The target was the bacterial RNA-binding protein KhpA.

Target sequence: MKDLLEFIITNLVSKPDAISIDEKSEDGNVDLILTVDPTDMGLIIGKNGQTIRAIRKLLTVRAIAENVRVNLQLVEPAGVTSTEVTSDK

Starting nanobody binder, numbered sequentially: QVQLQESGGGLVQAGGSLRLSCAASGTSRIVNLMGWYRQAPGKEREFVATISYLGRTNYADSVKGRFTISRDNAKNTVYLQMNSLKPEDTAVYYCAVRLLGSSRKNYWGQGTQVTVSS

Backbone model:
């Protein structure tokens, strides 16, 4: 599952060197903790969260095939100010 | 383990072209990311270009429009076509690869010298 997430994110982002994925597996639960460059967070989330939901669905399909549960956690960037955001309308 | 063989460096006059190659061997894992970095004397290693398995490219601003990265997945080989070379492109160029499943670990080549004379 870590490999599936890594493949998707590496082919999606503009700064693939900043990708870090930590996996914690316990009692049939797999937690994937994804860090990306802050400038790529919008690509990962997508408009109205569409991209991150699709990624989570693919991970869930893979988790079913491996007979485990999966959770994807994005690490939020530090230092965000409300004004930085959001000329996107 | 993973072995990287770089080739194609050398001496060229300003305005000229070189094509670098780097072949990855010694692994059955997908080479998820391949790229080129360079280091001039007295400077830190800097990013030049990367290409993902599916072909997403990223370039440093200093080389956009002059350098083109490509890869051949059947050969696990990455190429850097360097056109309109300038003396400031003089550096040791390093191939770097990241295998699928090692999200923070890069494997590095030994480097190939590129010298651009004015």
């Amino acid at each position: 599952m870590k490999d599936l997430l890594e493949f998707i994110i590496t082919n999606l982002v503009s700064k693939p060197d900043a990708i870090s994925i930590d996996e914690k597996s316990e009692d049939g639960n797999v937690d994937l903790i994804l860090t990306v460059d802050p400038t790529d967070m919008g690509l990962i989330i997508g408009k109205n969260g569409q991209t991150i939901r699709a990624i989570r669905k693919l991970l869930t399909v893979r988790a079913i095939a491996e007979n485990v549960r999966v959770n994807l956690q994005l690490v939020e960037p530090a230092g965000v100010t409300s004004t930085e955001v959001t000329s996107d309308k | 383990q993973v072995q990287l063989q770089e080739s194609g460096g050398g001496l060229v006059q300003a305005g000229g072209s070189l094509r670098l190659s780097c072949a990855a061997s010694g692994t059955s894992r997908i080479v998820n990311l391949m790229g080129w970095y360079r280091q001039a004397p007295g400077k830190e290693r800097e990013f030049v270009a990367t290409i993902s398995y599916l072909g997403r490219t990223n370039y440093a601003d200093s080389v956009k429009g002059r350098f083109t990265i490509s890869r051949d997945n059947a050969k696990n080989t990455v190429y850097l076509q360097m056109n309109s070379l300038k003396p400031e492109d003089t550096a040791v160029y390093y191939c770097a690869v990241r295998l699928l499943g090692s999200s923070r670990k890069n494997y590095w080549g030994q480097g190939t010298q590129v010298t651009v004379s004015s």

All structures here were modeled, so every effect on binding is a prediction rather than a measurement.

The first candidate carried the binder edits N58→G and S103→K. N58 in CDR2 had rested against target S14, while S103 in CDR3 had grazed target K2 and E6. Predicted binding was essentially unchanged. Neither new residue held a steady contact, suggesting that the old ones contributed little. The starting design remained the baseline.

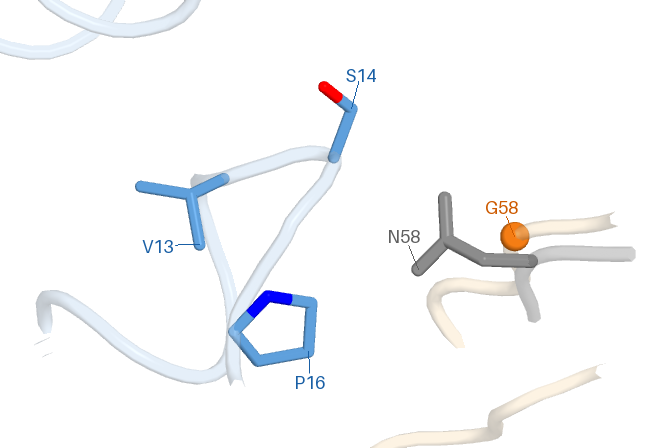
N58→G near target V13, S14 and P16, with the old side chain gray, the new one orange and target residues blue. Here and below, any dashes link polar atoms that lie close in one sampled model; some don't hold up in repeat predictions, and the text doesn't count them.

Next came N32→L and S103→G. N32 in CDR1 had packed against and hydrogen-bonded to target T10, and S103 lay at the interface's edge. This candidate outperformed in silico and became the baseline. L32 lay against target E6, F7 and T10, while G103 only brushed E6. Broader nonpolar coverage of the helix plausibly outweighed the lost hydrogen bond.

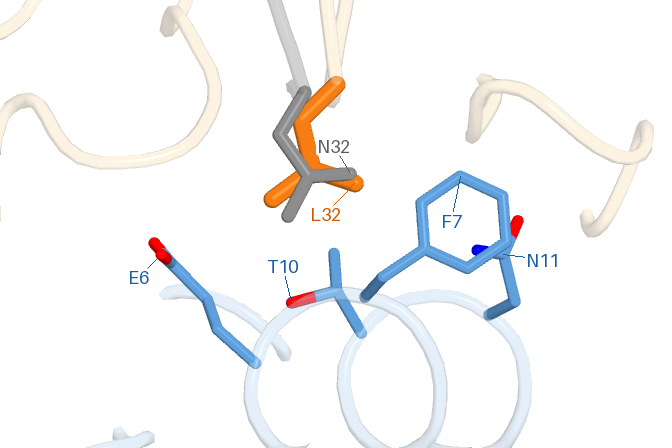
N32→L beside target E6, F7, T10 and N11.

L54→H was paired with L100→Y. L54 in CDR2 had touched target F7 and N11, bonding to N11 through its backbone; L100 in CDR3 had covered target D3, E6 and F7. The pair was predicted to destabilize the complex severely. No reliable binding pose emerged, perhaps because polar rings fitted poorly where leucines had flanked F7.

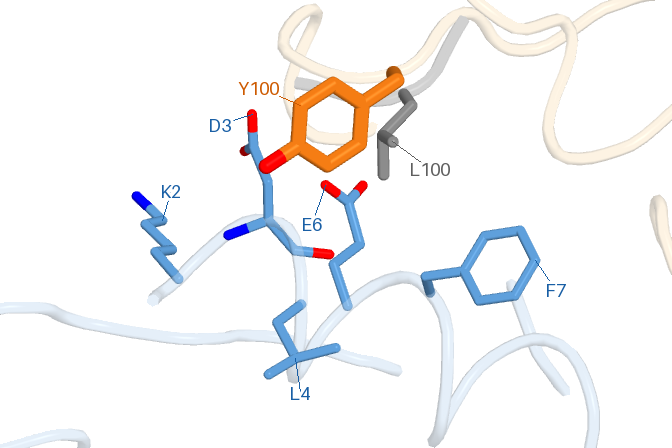
L100→Y overlaid on the earlier pose, near target D3, E6 and F7.

L32→Q and Y53→N replaced two neighbors of target F7. L32 had also touched target E6 and T10, and Y53 in CDR2 had made a backbone hydrogen bond to target N11. The candidate was inferior by the score. Its placement was uncertain, but amides would probably shield a phenyl ring less well.

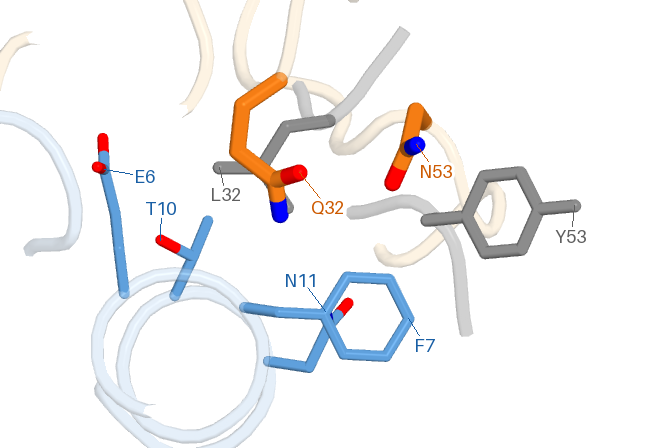
L32→Q and Y53→N near target F7, T10 and N11.

In CDR3, R98→K was combined with R104→Y. R98 had formed a salt bridge with target D17, and R104 had hydrogen-bonded to that residue's backbone. Predicted binding was greatly improved, and both edits entered the baseline. K98 kept the salt bridge. Y104 packed against target E6, T10 and I19 and hydrogen-bonded to the backbone of target P16, while binder L100 lost contact with E6. The tyrosine's new packing seemed the likeliest cause, though neither edit was tested alone.

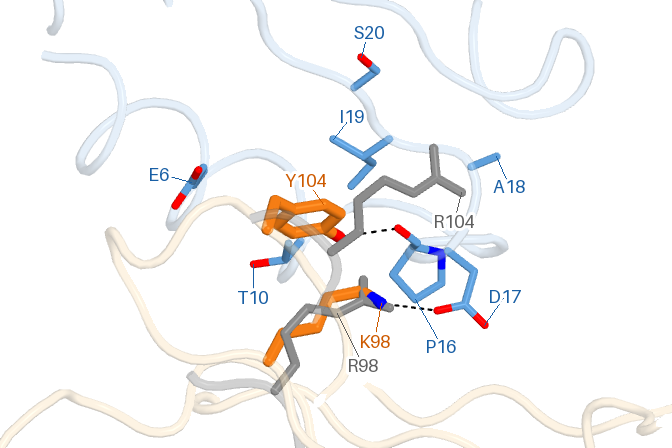
R104→Y and R98→K among target E6, T10, P16, D17 and I19.

Another candidate introduced L32→W and Y53→Q, where L32 had spanned target E6, F7 and T10 and Y53 had leaned on F7. It underperformed badly in silico. The model could not place it reliably; tryptophan may have crowded the helix, or glutamine left F7 poorly covered.

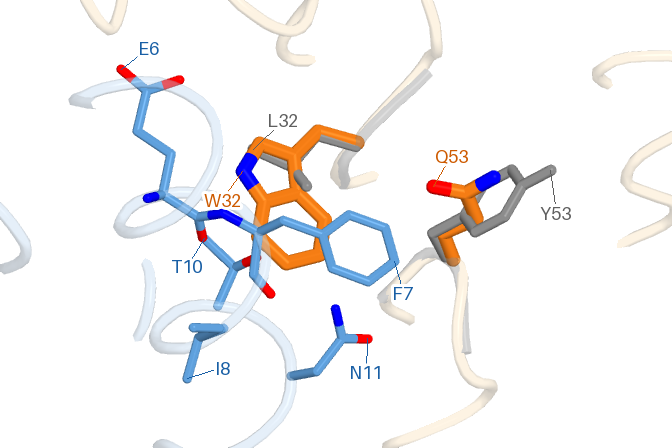
L32→W and Y53→Q overlaid on the earlier pose, near target E6, F7 and T10.

L54→Q came with G101→F. L54 had sat against target F7 and N11, and the backbone of G101 in CDR3 had hydrogen-bonded to target E6. These edits were expected to hurt considerably. With no dependable pose, the cause stayed open, though a ring replacing glycine could have distorted the loop.

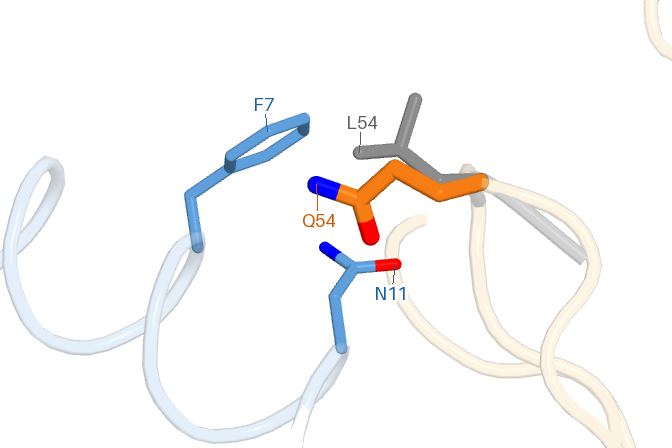
L54→Q overlaid on the earlier pose, beside target F7 and N11.

Y53→R and L54→Y changed adjacent CDR2 residues that had both touched target F7, with L54 also reaching target N11. Predicted binding was sharply reduced, and the docking was uncertain. Charge and extra bulk may have been unwelcome beside that nonpolar ring.

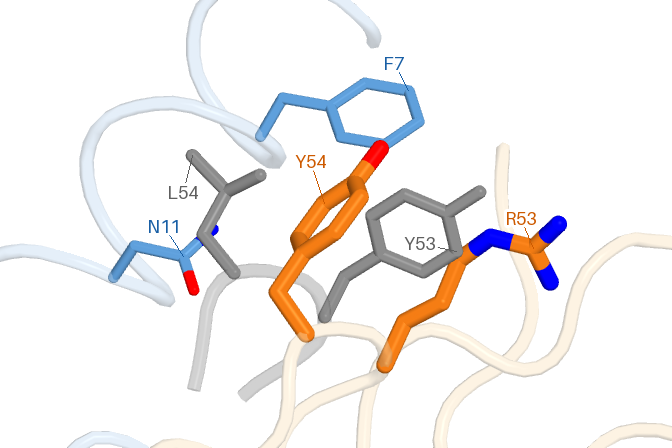
L54→Y and Y53→R beside target F7 and N11.

The following candidate held L54→I and Y104→L. L54 had contacted target F7 and N11; Y104 had contacted target E6, T10, I19 and the P16 backbone. It was far inferior by the score. I54 still touched N11 but lost F7 and the backbone hydrogen bond. L104 kept the packing and reached target I21, but could not bond to P16. Elsewhere, contacts shifted, with binder L32 leaving T10. Hydrophobicity alone apparently did not replace the old shapes and hydrogen bonds.

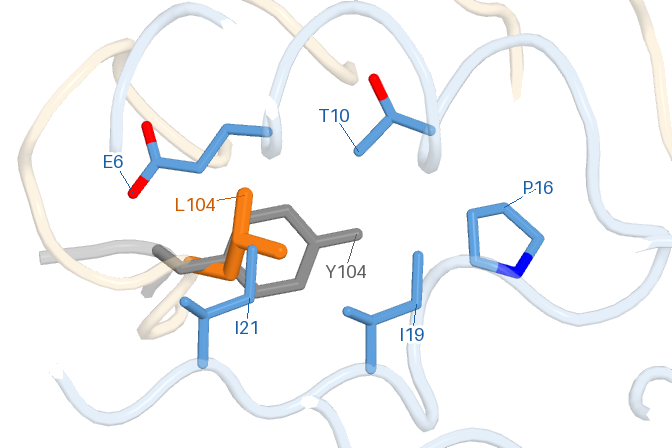
Y104→L near target E6, T10, P16, I19 and I21.

N58→D was tried with L100→F. In this baseline, N58 had touched target S14 and hydrogen-bonded to the target V13 backbone, while L100 had rested on target D3. Strong destabilization of the complex was predicted. D58 still touched S14 but lost the hydrogen bond, as expected if a carboxylate faced a carbonyl. F100 added contact with target F7, yet binder G101 lost its bond to target E6, suggesting a displaced loop.

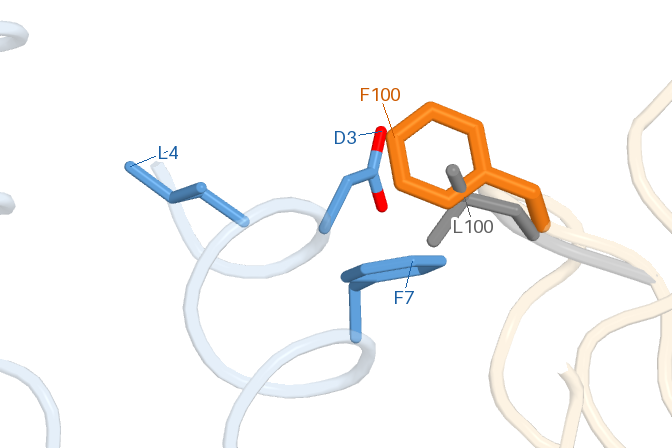
L100→F near target D3, L4 and F7, with the old binder overlaid on the new pose.

K98→R and Y104→K altered the salt bridge partner of target D17 and the ring lying on target E6, T10 and I19. The candidate heavily underperformed in silico. R98 preserved the salt bridge, whereas K104 touched only target S20, so the vacated tyrosine site was the likelier problem.

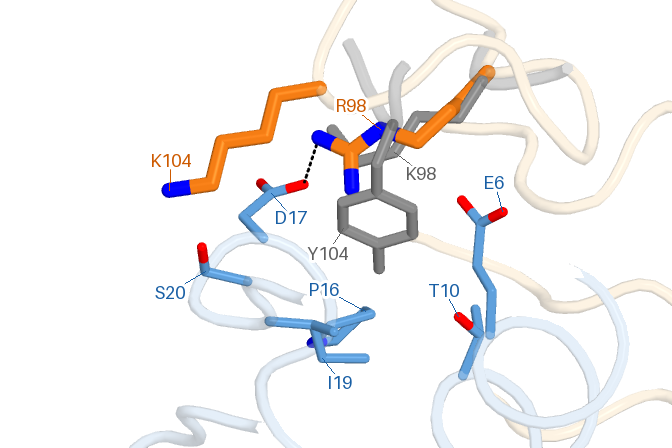
Y104→K and K98→R near target T10, D17, I19 and S20.

L100→K and Y104→W followed. L100 had touched target D3, and Y104 had lain between target E6 and I19, bonded to the P16 backbone. Predicted binding fell steeply, with no trustworthy pose. Lysine's potential attraction to D3 evidently did not rescue the pair, and tryptophan may have been too large.

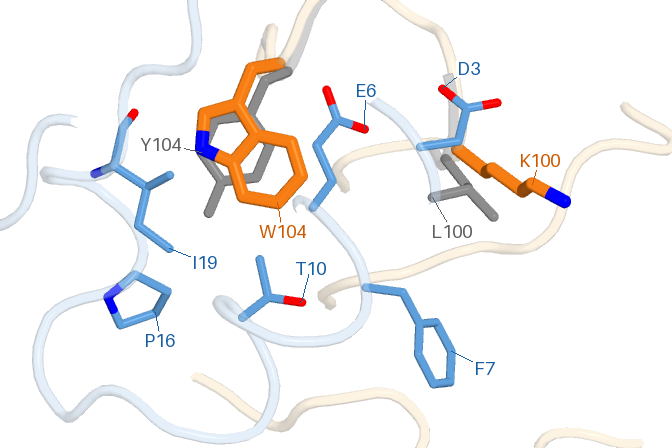
Y104→W and L100→K overlaid on the earlier pose, near target D3, E6, T10 and I19.

N58→R and G101→T changed residues that had hydrogen-bonded to the target's V13 backbone and E6, respectively. The combination was expected to hurt substantially. Its binding geometry was unresolved; either a long arginine or a branched residue replacing glycine might have obstructed a close approach.

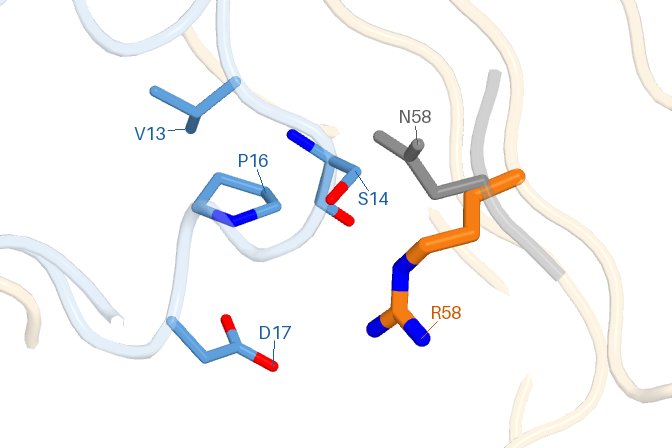
N58→R near target V13, S14, P16 and D17.

Within CDR2, S52→G accompanied L54→H. Both old residues had packed against and hydrogen-bonded to target N11, and L54 had also met target F7. The candidate ranked far below the baseline in silico and lacked a convincing pose. Histidine again may have substituted poorly for leucine, though glycine could also have loosened the loop.

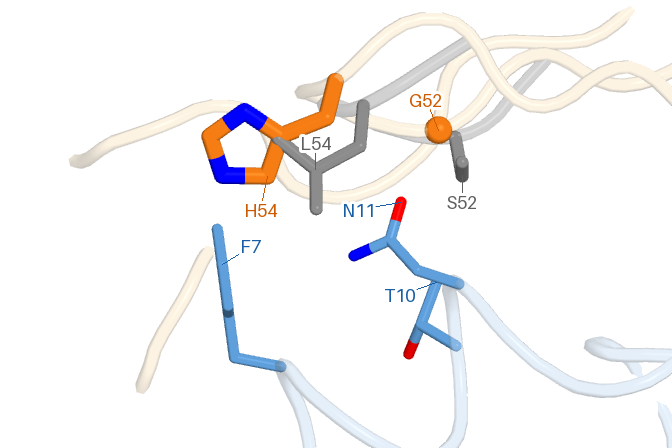
L54→H and S52→G near target F7, T10 and N11.

S52→A and N58→S shortened side chains that had hydrogen-bonded to target N11 and the target V13 backbone, respectively. The result was superior by the score and became the baseline. A52 packed against target T10 and N11, and S58 bonded to the target S14 backbone. Binder L33 gained contact with T10, while binder Y53 and Y104 gained hydrogen bonds to N11 and T10, respectively. The smaller residues perhaps let the surfaces settle closer.

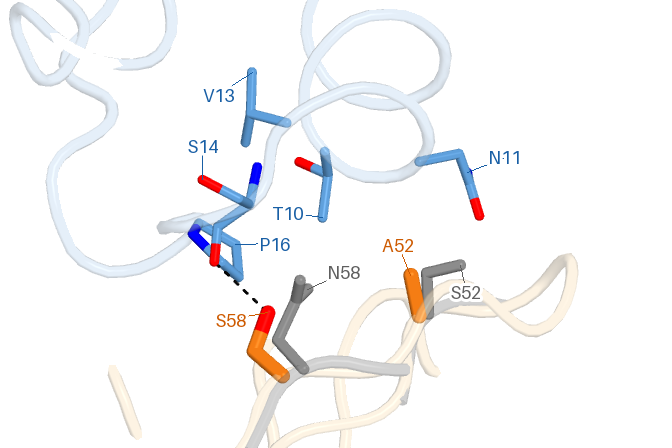
S52→A and N58→S near target T10, N11, V13 and S14.

R56→G was joined with Y104→S. R56 in CDR2 had touched target N11 and S14 and bonded to the L12 backbone; Y104 had covered target E6, T10, P16 and I19. The edits were predicted to destabilize the complex greatly. Neither replacement kept a steady contact, presumably being too short to reach.

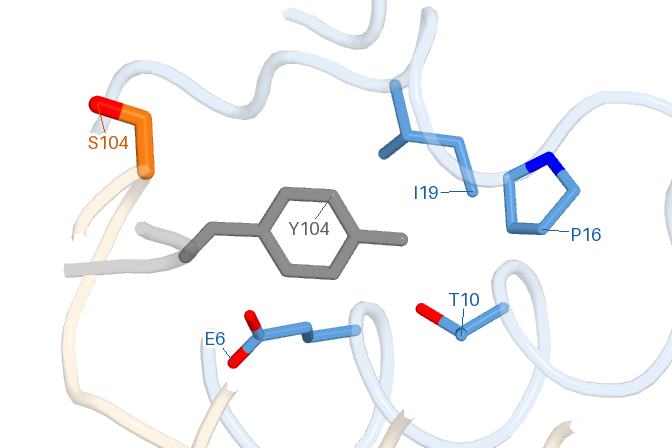
Y104→S near target E6, T10, P16 and I19.

L54→N and S58→G replaced the leucine against target F7 and N11 and the serine bonded to the target S14 backbone. Predicted binding was much reduced. N54 added a hydrogen bond to N11's backbone but left F7, and G58 only skimmed S14. Binder L32 and A52 both lost target T10, although binder I30 reached F7. Since glycine at 58 had been tolerated earlier, losing the leucine was the stronger suspect.

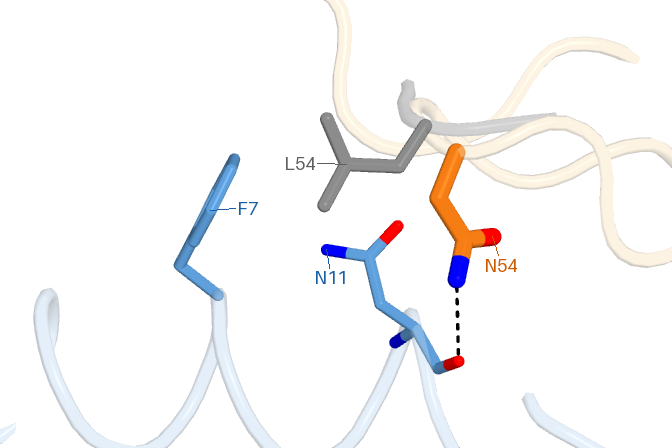
L54→N beside target F7 and N11.

Y53→F was combined with Y104→H. Y53 had touched target F7 and bonded to N11 through its backbone, while Y104 had packed from target E6 to I19, hydrogen-bonding to T10 and the P16 backbone. The candidate was markedly inferior by the score. F53 retained the old contacts, but H104 instead touched target S20 and bonded to the I19 backbone. Abandoning the tyrosine site probably explained the loss.

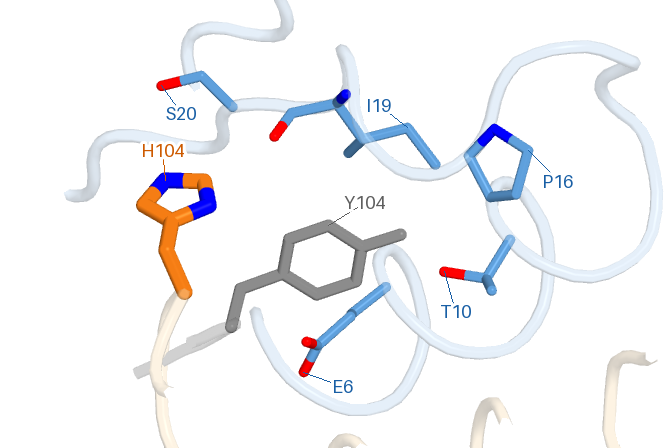
Y104→H near target E6, T10, P16, I19 and S20.

The best design overall carried N32→L, S52→A, N58→S, R98→K, S103→G and R104→Y. It far outperformed the start in silico, with a confidently modeled interface.

Final sequence: QVQLQESGGGLVQAGGSLRLSCAASGTSRIVLLMGWYRQAPGKEREFVATIAYLGRTSYADSVKGRFTISRDNAKNTVYLQMNSLKPEDTAVYYCAVKLLGSGYKNYWGQGTQVTVSS

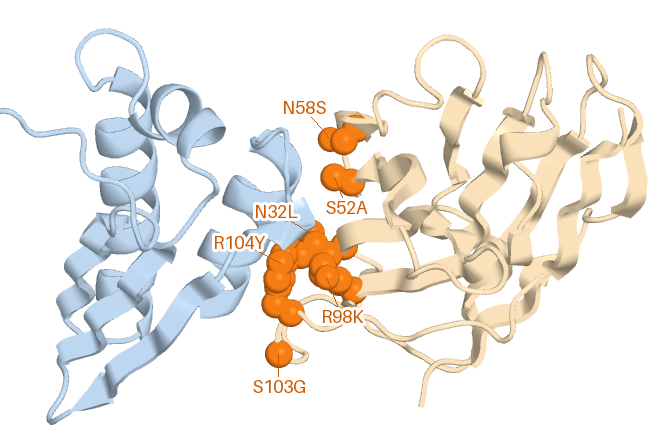
The final complex, with the target pale blue, the binder pale orange and side chains differing from the start as orange spheres.

The predictions favored nonpolar cover for the target helix around F7 and T10, supplied by binder L32, L33, L54, L100 and an aromatic ring at 53. At binder position 104 they favored tyrosine, whose ring and hydroxyl suited a site offering both packing (target E6, T10, P16, I19) and hydrogen bonds (T10, P16). Target D17 paired with a positive residue at binder 98 and with framework Y37. Along target N11 to S14, the preferred binder had small residues at 52 and 58 and a long R56, while G101 bonded to target E6.

Candidates fared poorly when they replaced L54, G101 or Y104, put charge at 58, or placed polar or oversized side chains around target F7. Because edits always came in pairs, these single-position preferences remained inferences.